The target is the small CPxCG-related zinc finger protein.

Target sequence: MACSLCRSEQLAFPVPDVAREHLPDDRPGAALCTRCLAVEPVDDPPPERPVFSGSIPGFPDGEAGAIVACLFALVDSLALYRAEISALASEAERRGVDVLLLVDRLASTDGVEPYFDVSRRSRQLAQLLYE

Starting binder sequence: DEEIIEKLVEKLLEKFKGEYDSAEKMAEDIKEEVKKFIEEPTFRVVQHGSLGVFLYVYQDGEDLLAVTLVKNDEGKWSLDEIEVPFGLKNYPNN

Computed backbone of the complex, before any changes:
Amino acid sequence: MACSLCRSEQLAFPVPDVAREHLPDDRPGAALCTRCLAVEPVDDPPPERPVFSGSIPGFPDGEAGAIVACLFALVDSLALYRAEISALASEAERRGVDVLLLVDRLASTDGVEPYFDVSRRSRQLAQLLYE
Amino acid sequence: DEEIIEKLVEKLLEKFKGEYDSAEKMAEDIKEEVKKFIEEPTFRVVQHGSLGVFLYVYQDGEDLLAVTLVKNDEGKWSLDEIEVPFGLKNYPNN
């Protein structure tokens, strides 16, 4: 399964129930690119989540990882989806993930080159989430 | 229509390259330009701290685009970016 942006390998997963209402489409699954972190909707996801950290060092596993991936689907459209991004970040935080710290660590991880402007989106996320 | 939205985005980015003293005046001028492209638009202006001012444009209850205005260190306002939805089918979930 290949990312439409950079053609790197993707990890397909079912969208968690807690994230479903915050996504702009109704597809049951999504696919996270292991290199650029772009996220695409998927019609027929696998029944179980992959081990995200096995392909992306330091990426959260379990439901928290799926929630973060859904957040990354929206992060480059922060004005339109600011409420959804905030809700997804809150759900990730409840599961022990510091989204700002994670984005910073992923941006300095070998083999990871986020599709979004990390510096810009980190500043915007900090203002959205903690102001 | 997608073609109209693309033309509107191009026009806004070209026409609003300059700086304004007031986000309110800039937003009003942008609204007037939108009205030339979109029939019966509605608007919502939201100020969100240091993120800036967001101008949302709607038609028939659907988001068409969002314009972000930001303030620089000299207190002047400029157009930062324009976002267009991914193609939402329904508000907000099923």

All structures and changes in binding described here are computed predictions, and none has been checked by experiment.

Candidate 1 carries E83R. Binder E83 rests against target S77, A79 and L80 and hydrogen-bonds to the backbone of L78, A79 and L80. The calculation strongly disfavors the substitution. No reliable pose emerges, but a long, positive side chain plausibly suits this site poorly, since backbone NH groups tend to be exposed where a helix begins. The starting design remains the baseline.

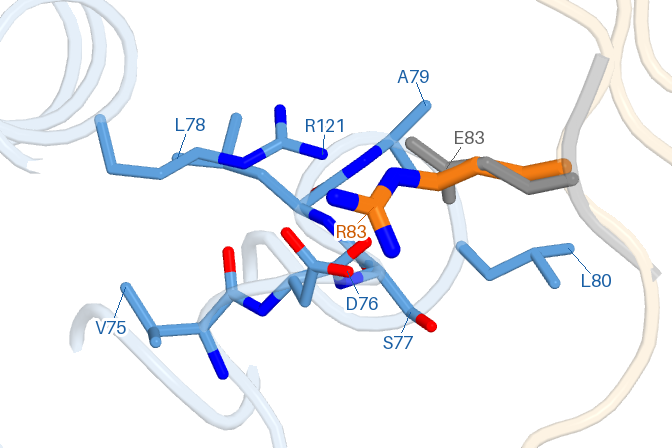
E83R laid onto the earlier pose near target S77, L78, A79 and L80, with the old side chain gray, the new one orange and target residues blue. These views use one predicted model apiece and draw its polar contacts as dashes; the text goes by what most predictions agree on, which may be fewer bonds.

Candidate 2 makes G52Y in the binder's second strand, where glycine has no lasting target contact. Predicted affinity is much higher. Y52 lies against target R123, Q124 and Q127, and the pose shifts, bringing binder H48 to the backbone of target Q124. The ring probably fills empty space along this helix. G52Y enters the baseline.

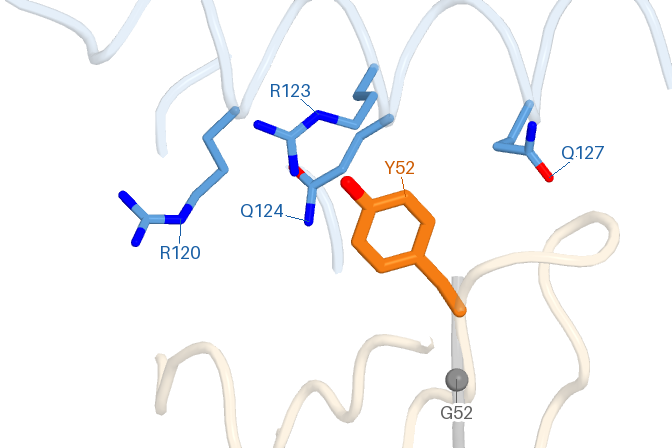
G52Y beside target R123, Q124 and Q127.

Candidate 3 is H48W. Binder H48 touches target R82 and L128 and hydrogen-bonds to R82 and the Q124 backbone. By the model, this variant is much less likely to bind. Tryptophan contacts target L78, Q124, Q127 and L128 but forms no hydrogen bonds, suggesting that bulk cannot replace polar pairing here.

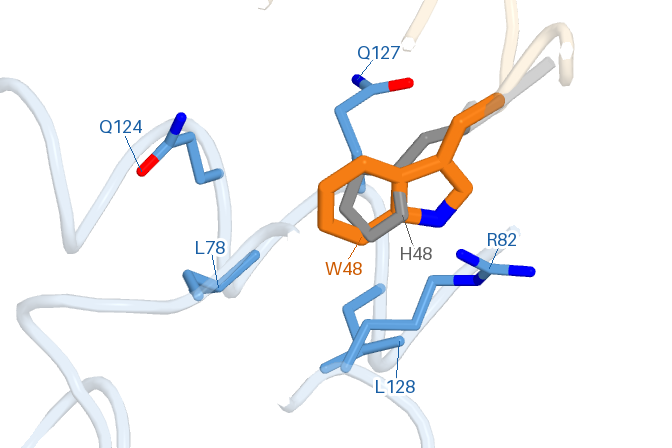
H48W among target L78, R82, Q124, Q127 and L128.

Candidate 4 introduces T68N in the third strand, where threonine only grazes target A79 and Q124. The calculation favors it, and it joins the baseline. Asparagine makes equally little contact, so the benefit may be indirect: binder E81 now meets target R120 and hydrogen-bonds to Q124, while binder L51 reaches target R123.

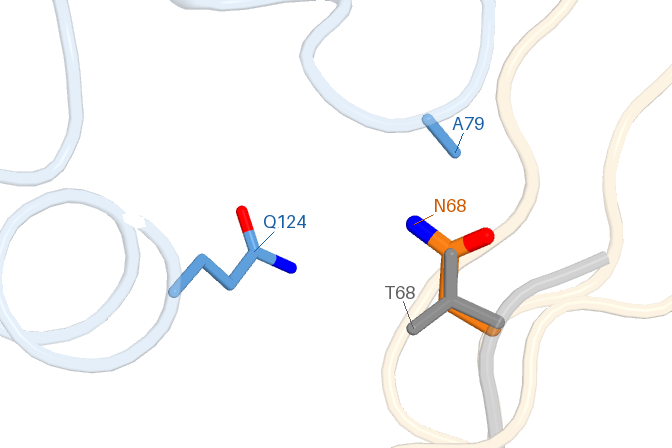
T68N near target A79 and Q124.

Candidate 5 combines V46Q and G49L. Binder V46, in the first strand, brushes target R82, and the loop residue G49 brushes target Q127 and E131. Predicted affinity falls sharply. Q46 finds no stable partner, while L49 presses against target Q124, Q127 and L128. The pose moves, and binder H48 and S50 lose hydrogen bonds to target Q124 and E131, respectively. Loop crowding is possible, but neither substitution is tested alone.

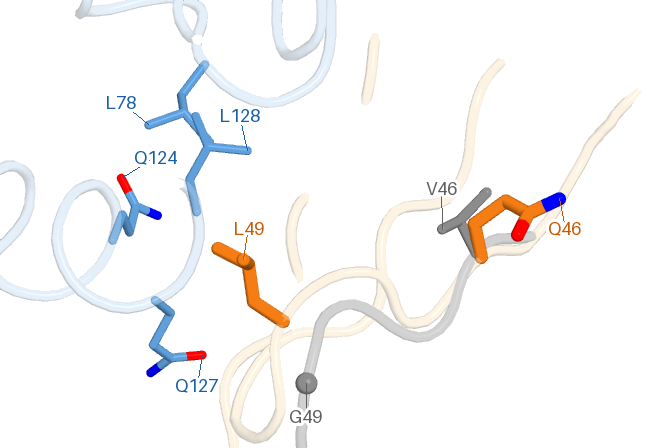
G49L and V46Q, with the old binder laid onto the new pose, near target Q124, Q127 and L128.

Candidate 6 pairs Y52A with K89L. Binder Y52 covers target R123, Q124 and Q127 and hydrogen-bonds to R123, whereas K89 hardly reaches target D25 and R27. The pair is heavily disfavored by the calculation. A52 keeps only a trace of contact with target Q127, and L89 settles on target E40 and P41. Loss of the ring is the likelier cause, given candidate 2, though K89L may contribute.

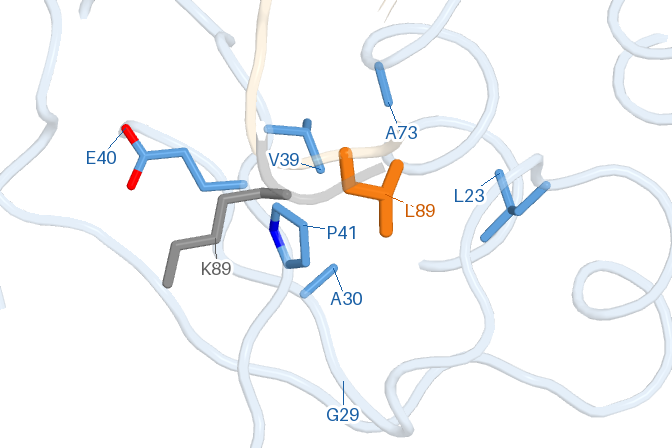
K89L, with the old binder laid onto the new pose, near target V39, E40 and P41.

Candidate 7 has N90T in the fifth strand, where asparagine lightly touches target P24. Predicted affinity is essentially unchanged, and the baseline keeps N90. Threonine only skims target Y115, so neither residue appears to contribute much in this pose.

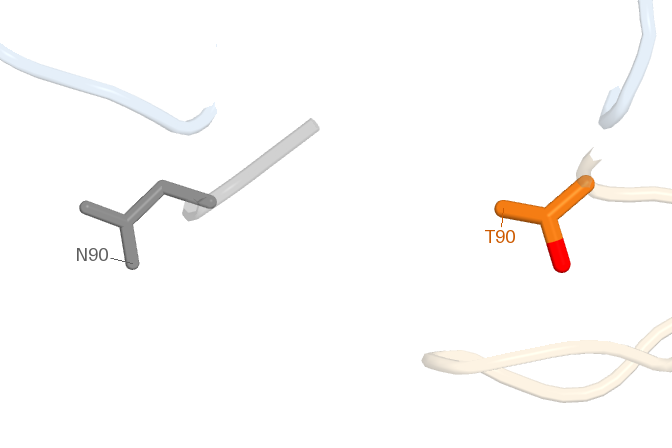
N90T, with the old binder laid onto the new pose and no target residue close enough to draw.

Candidate 8 makes F54Y and N90E. Binder F54, in the second strand, sits against target L78, A79 and R82, while N90 grazes target P24. The model rates binding as much less likely. Y54 trades contact with target L78 for a hydrogen bond to Q124, binder E81 loses its own bond to that residue, and E90 has no steady partner. Either this rearrangement or the added negative charge could be responsible.

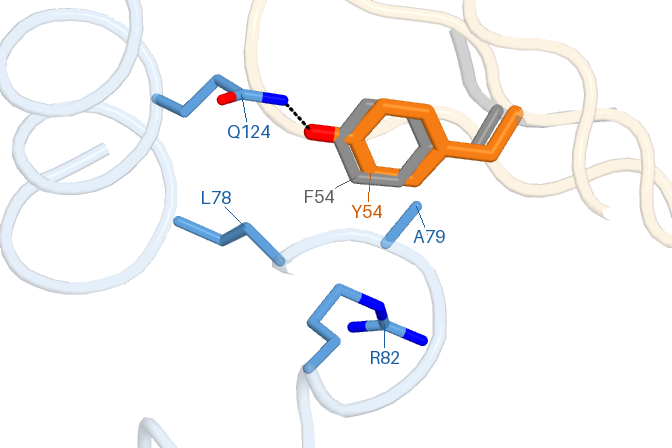
F54Y beside target L78, A79, R82 and Q124.

Candidate 9 applies F54W to the same ring over target L78, A79 and R82. Predicted affinity is much lower. Tryptophan keeps these partners, but binder H48 no longer packs against target R82, and binder S50 and L51 also lose contacts. The larger ring seems to disturb its neighbors.

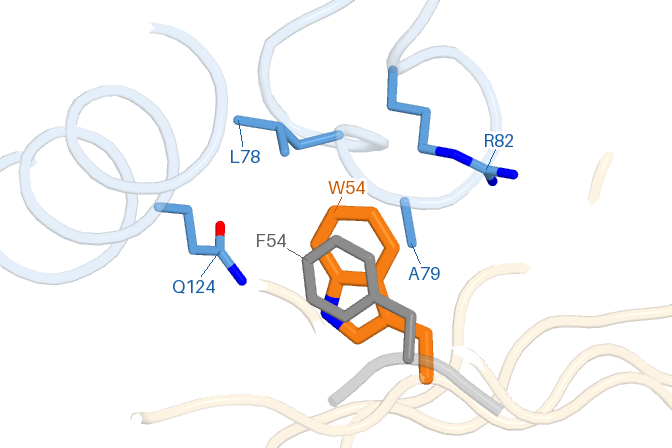
F54W beside target L78, A79, R82 and Q124.

Candidate 10 is E83Q, neutralizing the glutamate that bonds to the backbone of target L78, A79 and L80. On this baseline, the calculation strongly disfavors it. Glutamine bonds to the backbone of target D76 and A79, the pose shifts, and binder Y91 leaves target D25, V39 and E40. The cost may lie in that movement as much as in the local chemistry.

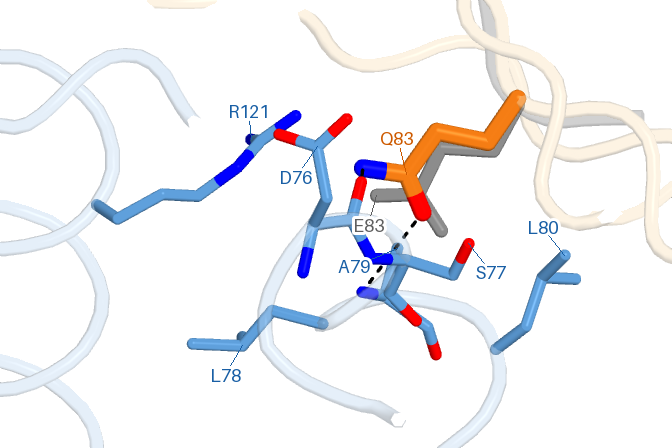
E83Q near target D76, S77, L78, A79 and L80.

Candidate 11 brings together H48Q and F54Y. Binder H48 bonds to target R82 and the Q124 backbone, and F54 contacts target L78, A79 and R82. By the model, the variant is more likely to bind, and both substitutions pass into the baseline. Q48 keeps the bond to target R82 and reaches the Q127 backbone, while Y54 bonds to target Q124. Binder Y56 also gains a bond to target R82. This polar network may explain the gain, but F54Y was also in candidate 8, and the credit belongs to the pair.

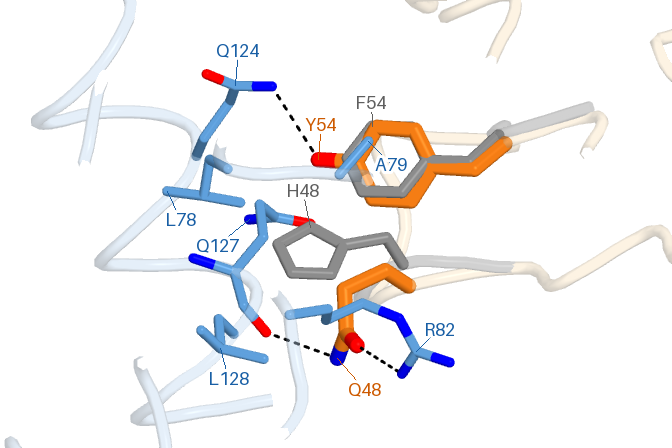
H48Q and F54Y with target A79, R82, Q124, Q127 and L128.

Candidate 12 carries G49R at the loop glycine that scarcely meets target Q127 and E131. Predicted affinity drops steeply. Arginine contacts both residues and hydrogen-bonds to their backbones, so the contacts do not explain the result. The loop may need a conformation that glycine adopts most easily, which would also fit candidate 5.

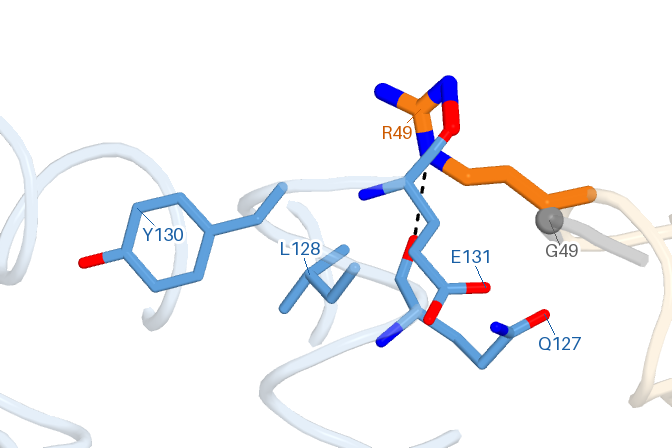
G49R near target Q127, L128, Y130 and E131.

Candidate 13 places N94L at the binder's C-terminus, which has no persistent target contact. The calculation shows no real preference, so N94 stays. Leucine reaches target L23, P41 and A73, but contacts from a presumably mobile tail may be worth little.

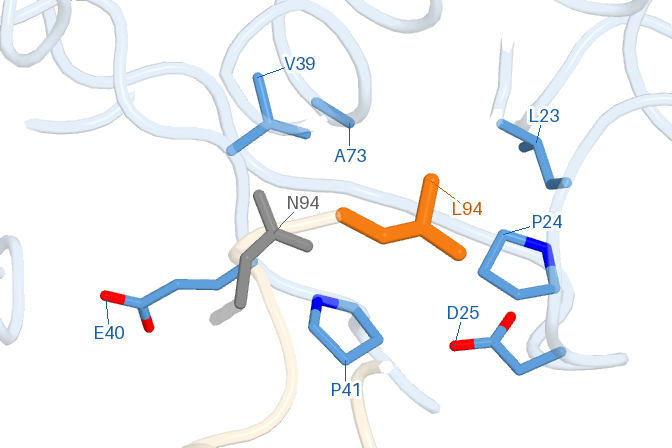
N94L, with the old binder laid onto the new pose, near target L23, P41 and A73.

Candidate 14 makes L51Q. This binder loop leucine leans on target R123 and Q127, and its backbone bonds to Q127. Binding becomes much less likely in the model. Glutamine adds hydrogen bonds to both residues, while binder Y56 loses its bond to target R82. Exposed polar bonds compete with water and may repay less than leucine's nonpolar packing.

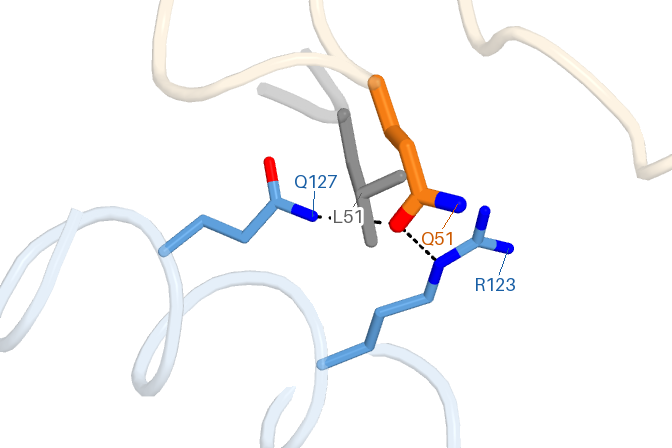
L51Q beside target R123 and Q127.

Candidate 15 repeats E83Q, now alongside binder Q48 and Y54. The glutamate still bonds to the backbone of target L78, A79 and L80. Predicted affinity is higher, and the baseline takes up the substitution. As in candidate 10, glutamine bonds to the backbone of target D76 and A79 and the pose shifts. This time, binder N90 gains hydrogen bonds to the side chain and backbone of target D76. That added anchor may be why the same substitution fares differently here.

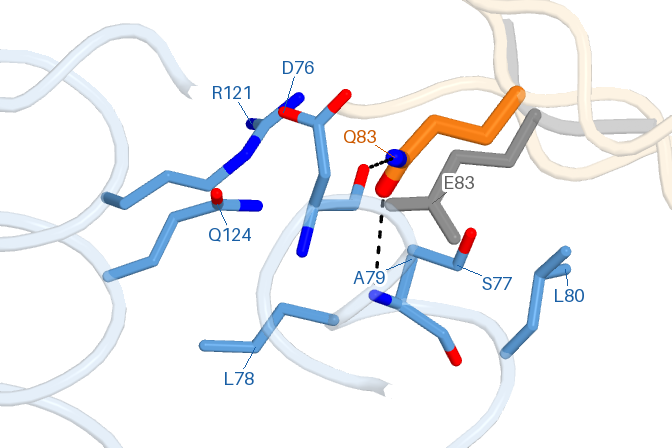
E83Q with target D76, S77, A79, L80 and Q124.

Candidate 16 introduces N93W in the binder's tail, where asparagine just brushes target R120. It is disfavored by the calculation. Tryptophan spreads over a patch including target L23, P24, V39 and P41 and bonds to D25. However, the pose shifts, separating binder N90 from target D76 and binder P85 from target L80. The new patch apparently fails to offset those losses.

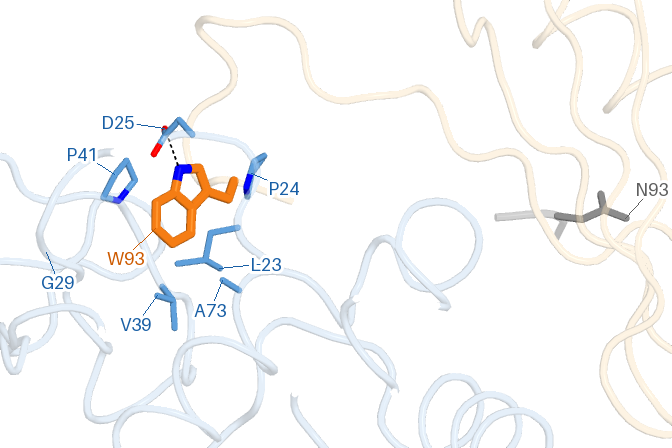
N93W, with the old binder laid onto the new pose, near target L23, P24, D25, V39 and P41.

Candidate 17 returns to N90T, with the asparagine now bonded to target D76. Predicted affinity is lower, so N90 is retained. Threonine makes only glancing contact with target D76 and R121. Compared with candidate 7, this suggests that the asparagine matters once it has a hydrogen-bonding partner.

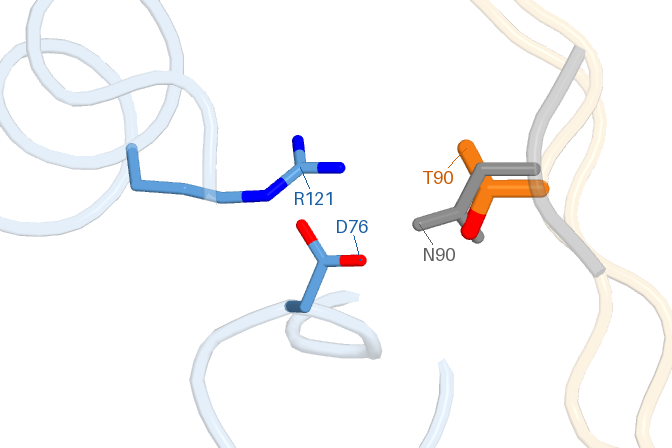
N90T near target D76 and R121.

The best design overall is candidate 15, which carries H48Q, G52Y, F54Y, T68N and E83Q. Its predicted affinity is much higher than that of the starting binder, and its interface is modelled with confidence.

Final binder sequence: DEEIIEKLVEKLLEKFKGEYDSAEKMAEDIKEEVKKFIEEPTFRVVQQGSLYVYLYVYQDGEDLLAVNLVKNDEGKWSLDEIQVPFGLKNYPNN

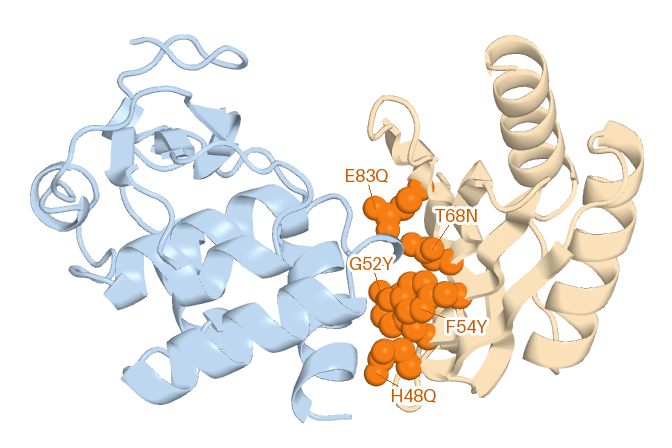
The whole final complex, with the target pale blue, the binder pale orange and side chains that differ from the start as orange spheres.

The predictions favor a binder whose strands cover both the target's D76–R82 segment and its R120–L128 helix. Along that helix, they favor tyrosine at binder position 52 against target R123, Q124 and Q127, the clearest single gain. Beside it, they prefer a loop with glycine at 49 and nonpolar leucine at 51. The acidic binder residues D80 and E81 form salt bridges with target R120 and R121, though neither is varied, and asparagine at binder position 68 seems to help indirectly.

Around target A79, R82 and Q124, the model favors the hydrogen-bonding combination of binder Q48 and Y54, supported by Y56. Binder position 83 needs a side chain that can bond to the target backbone near A79. Glutamine is preferred there over glutamate only in the design with Q48 and Y54, where binder N90 also engages target D76.

The predictions argue against arginine at binder position 83, tryptophan at 48 or 54, large side chains at 49 and glutamine at 51. Extra hydrophobic contact from the binder's tail brings no predicted benefit and can displace contacts in the main interface.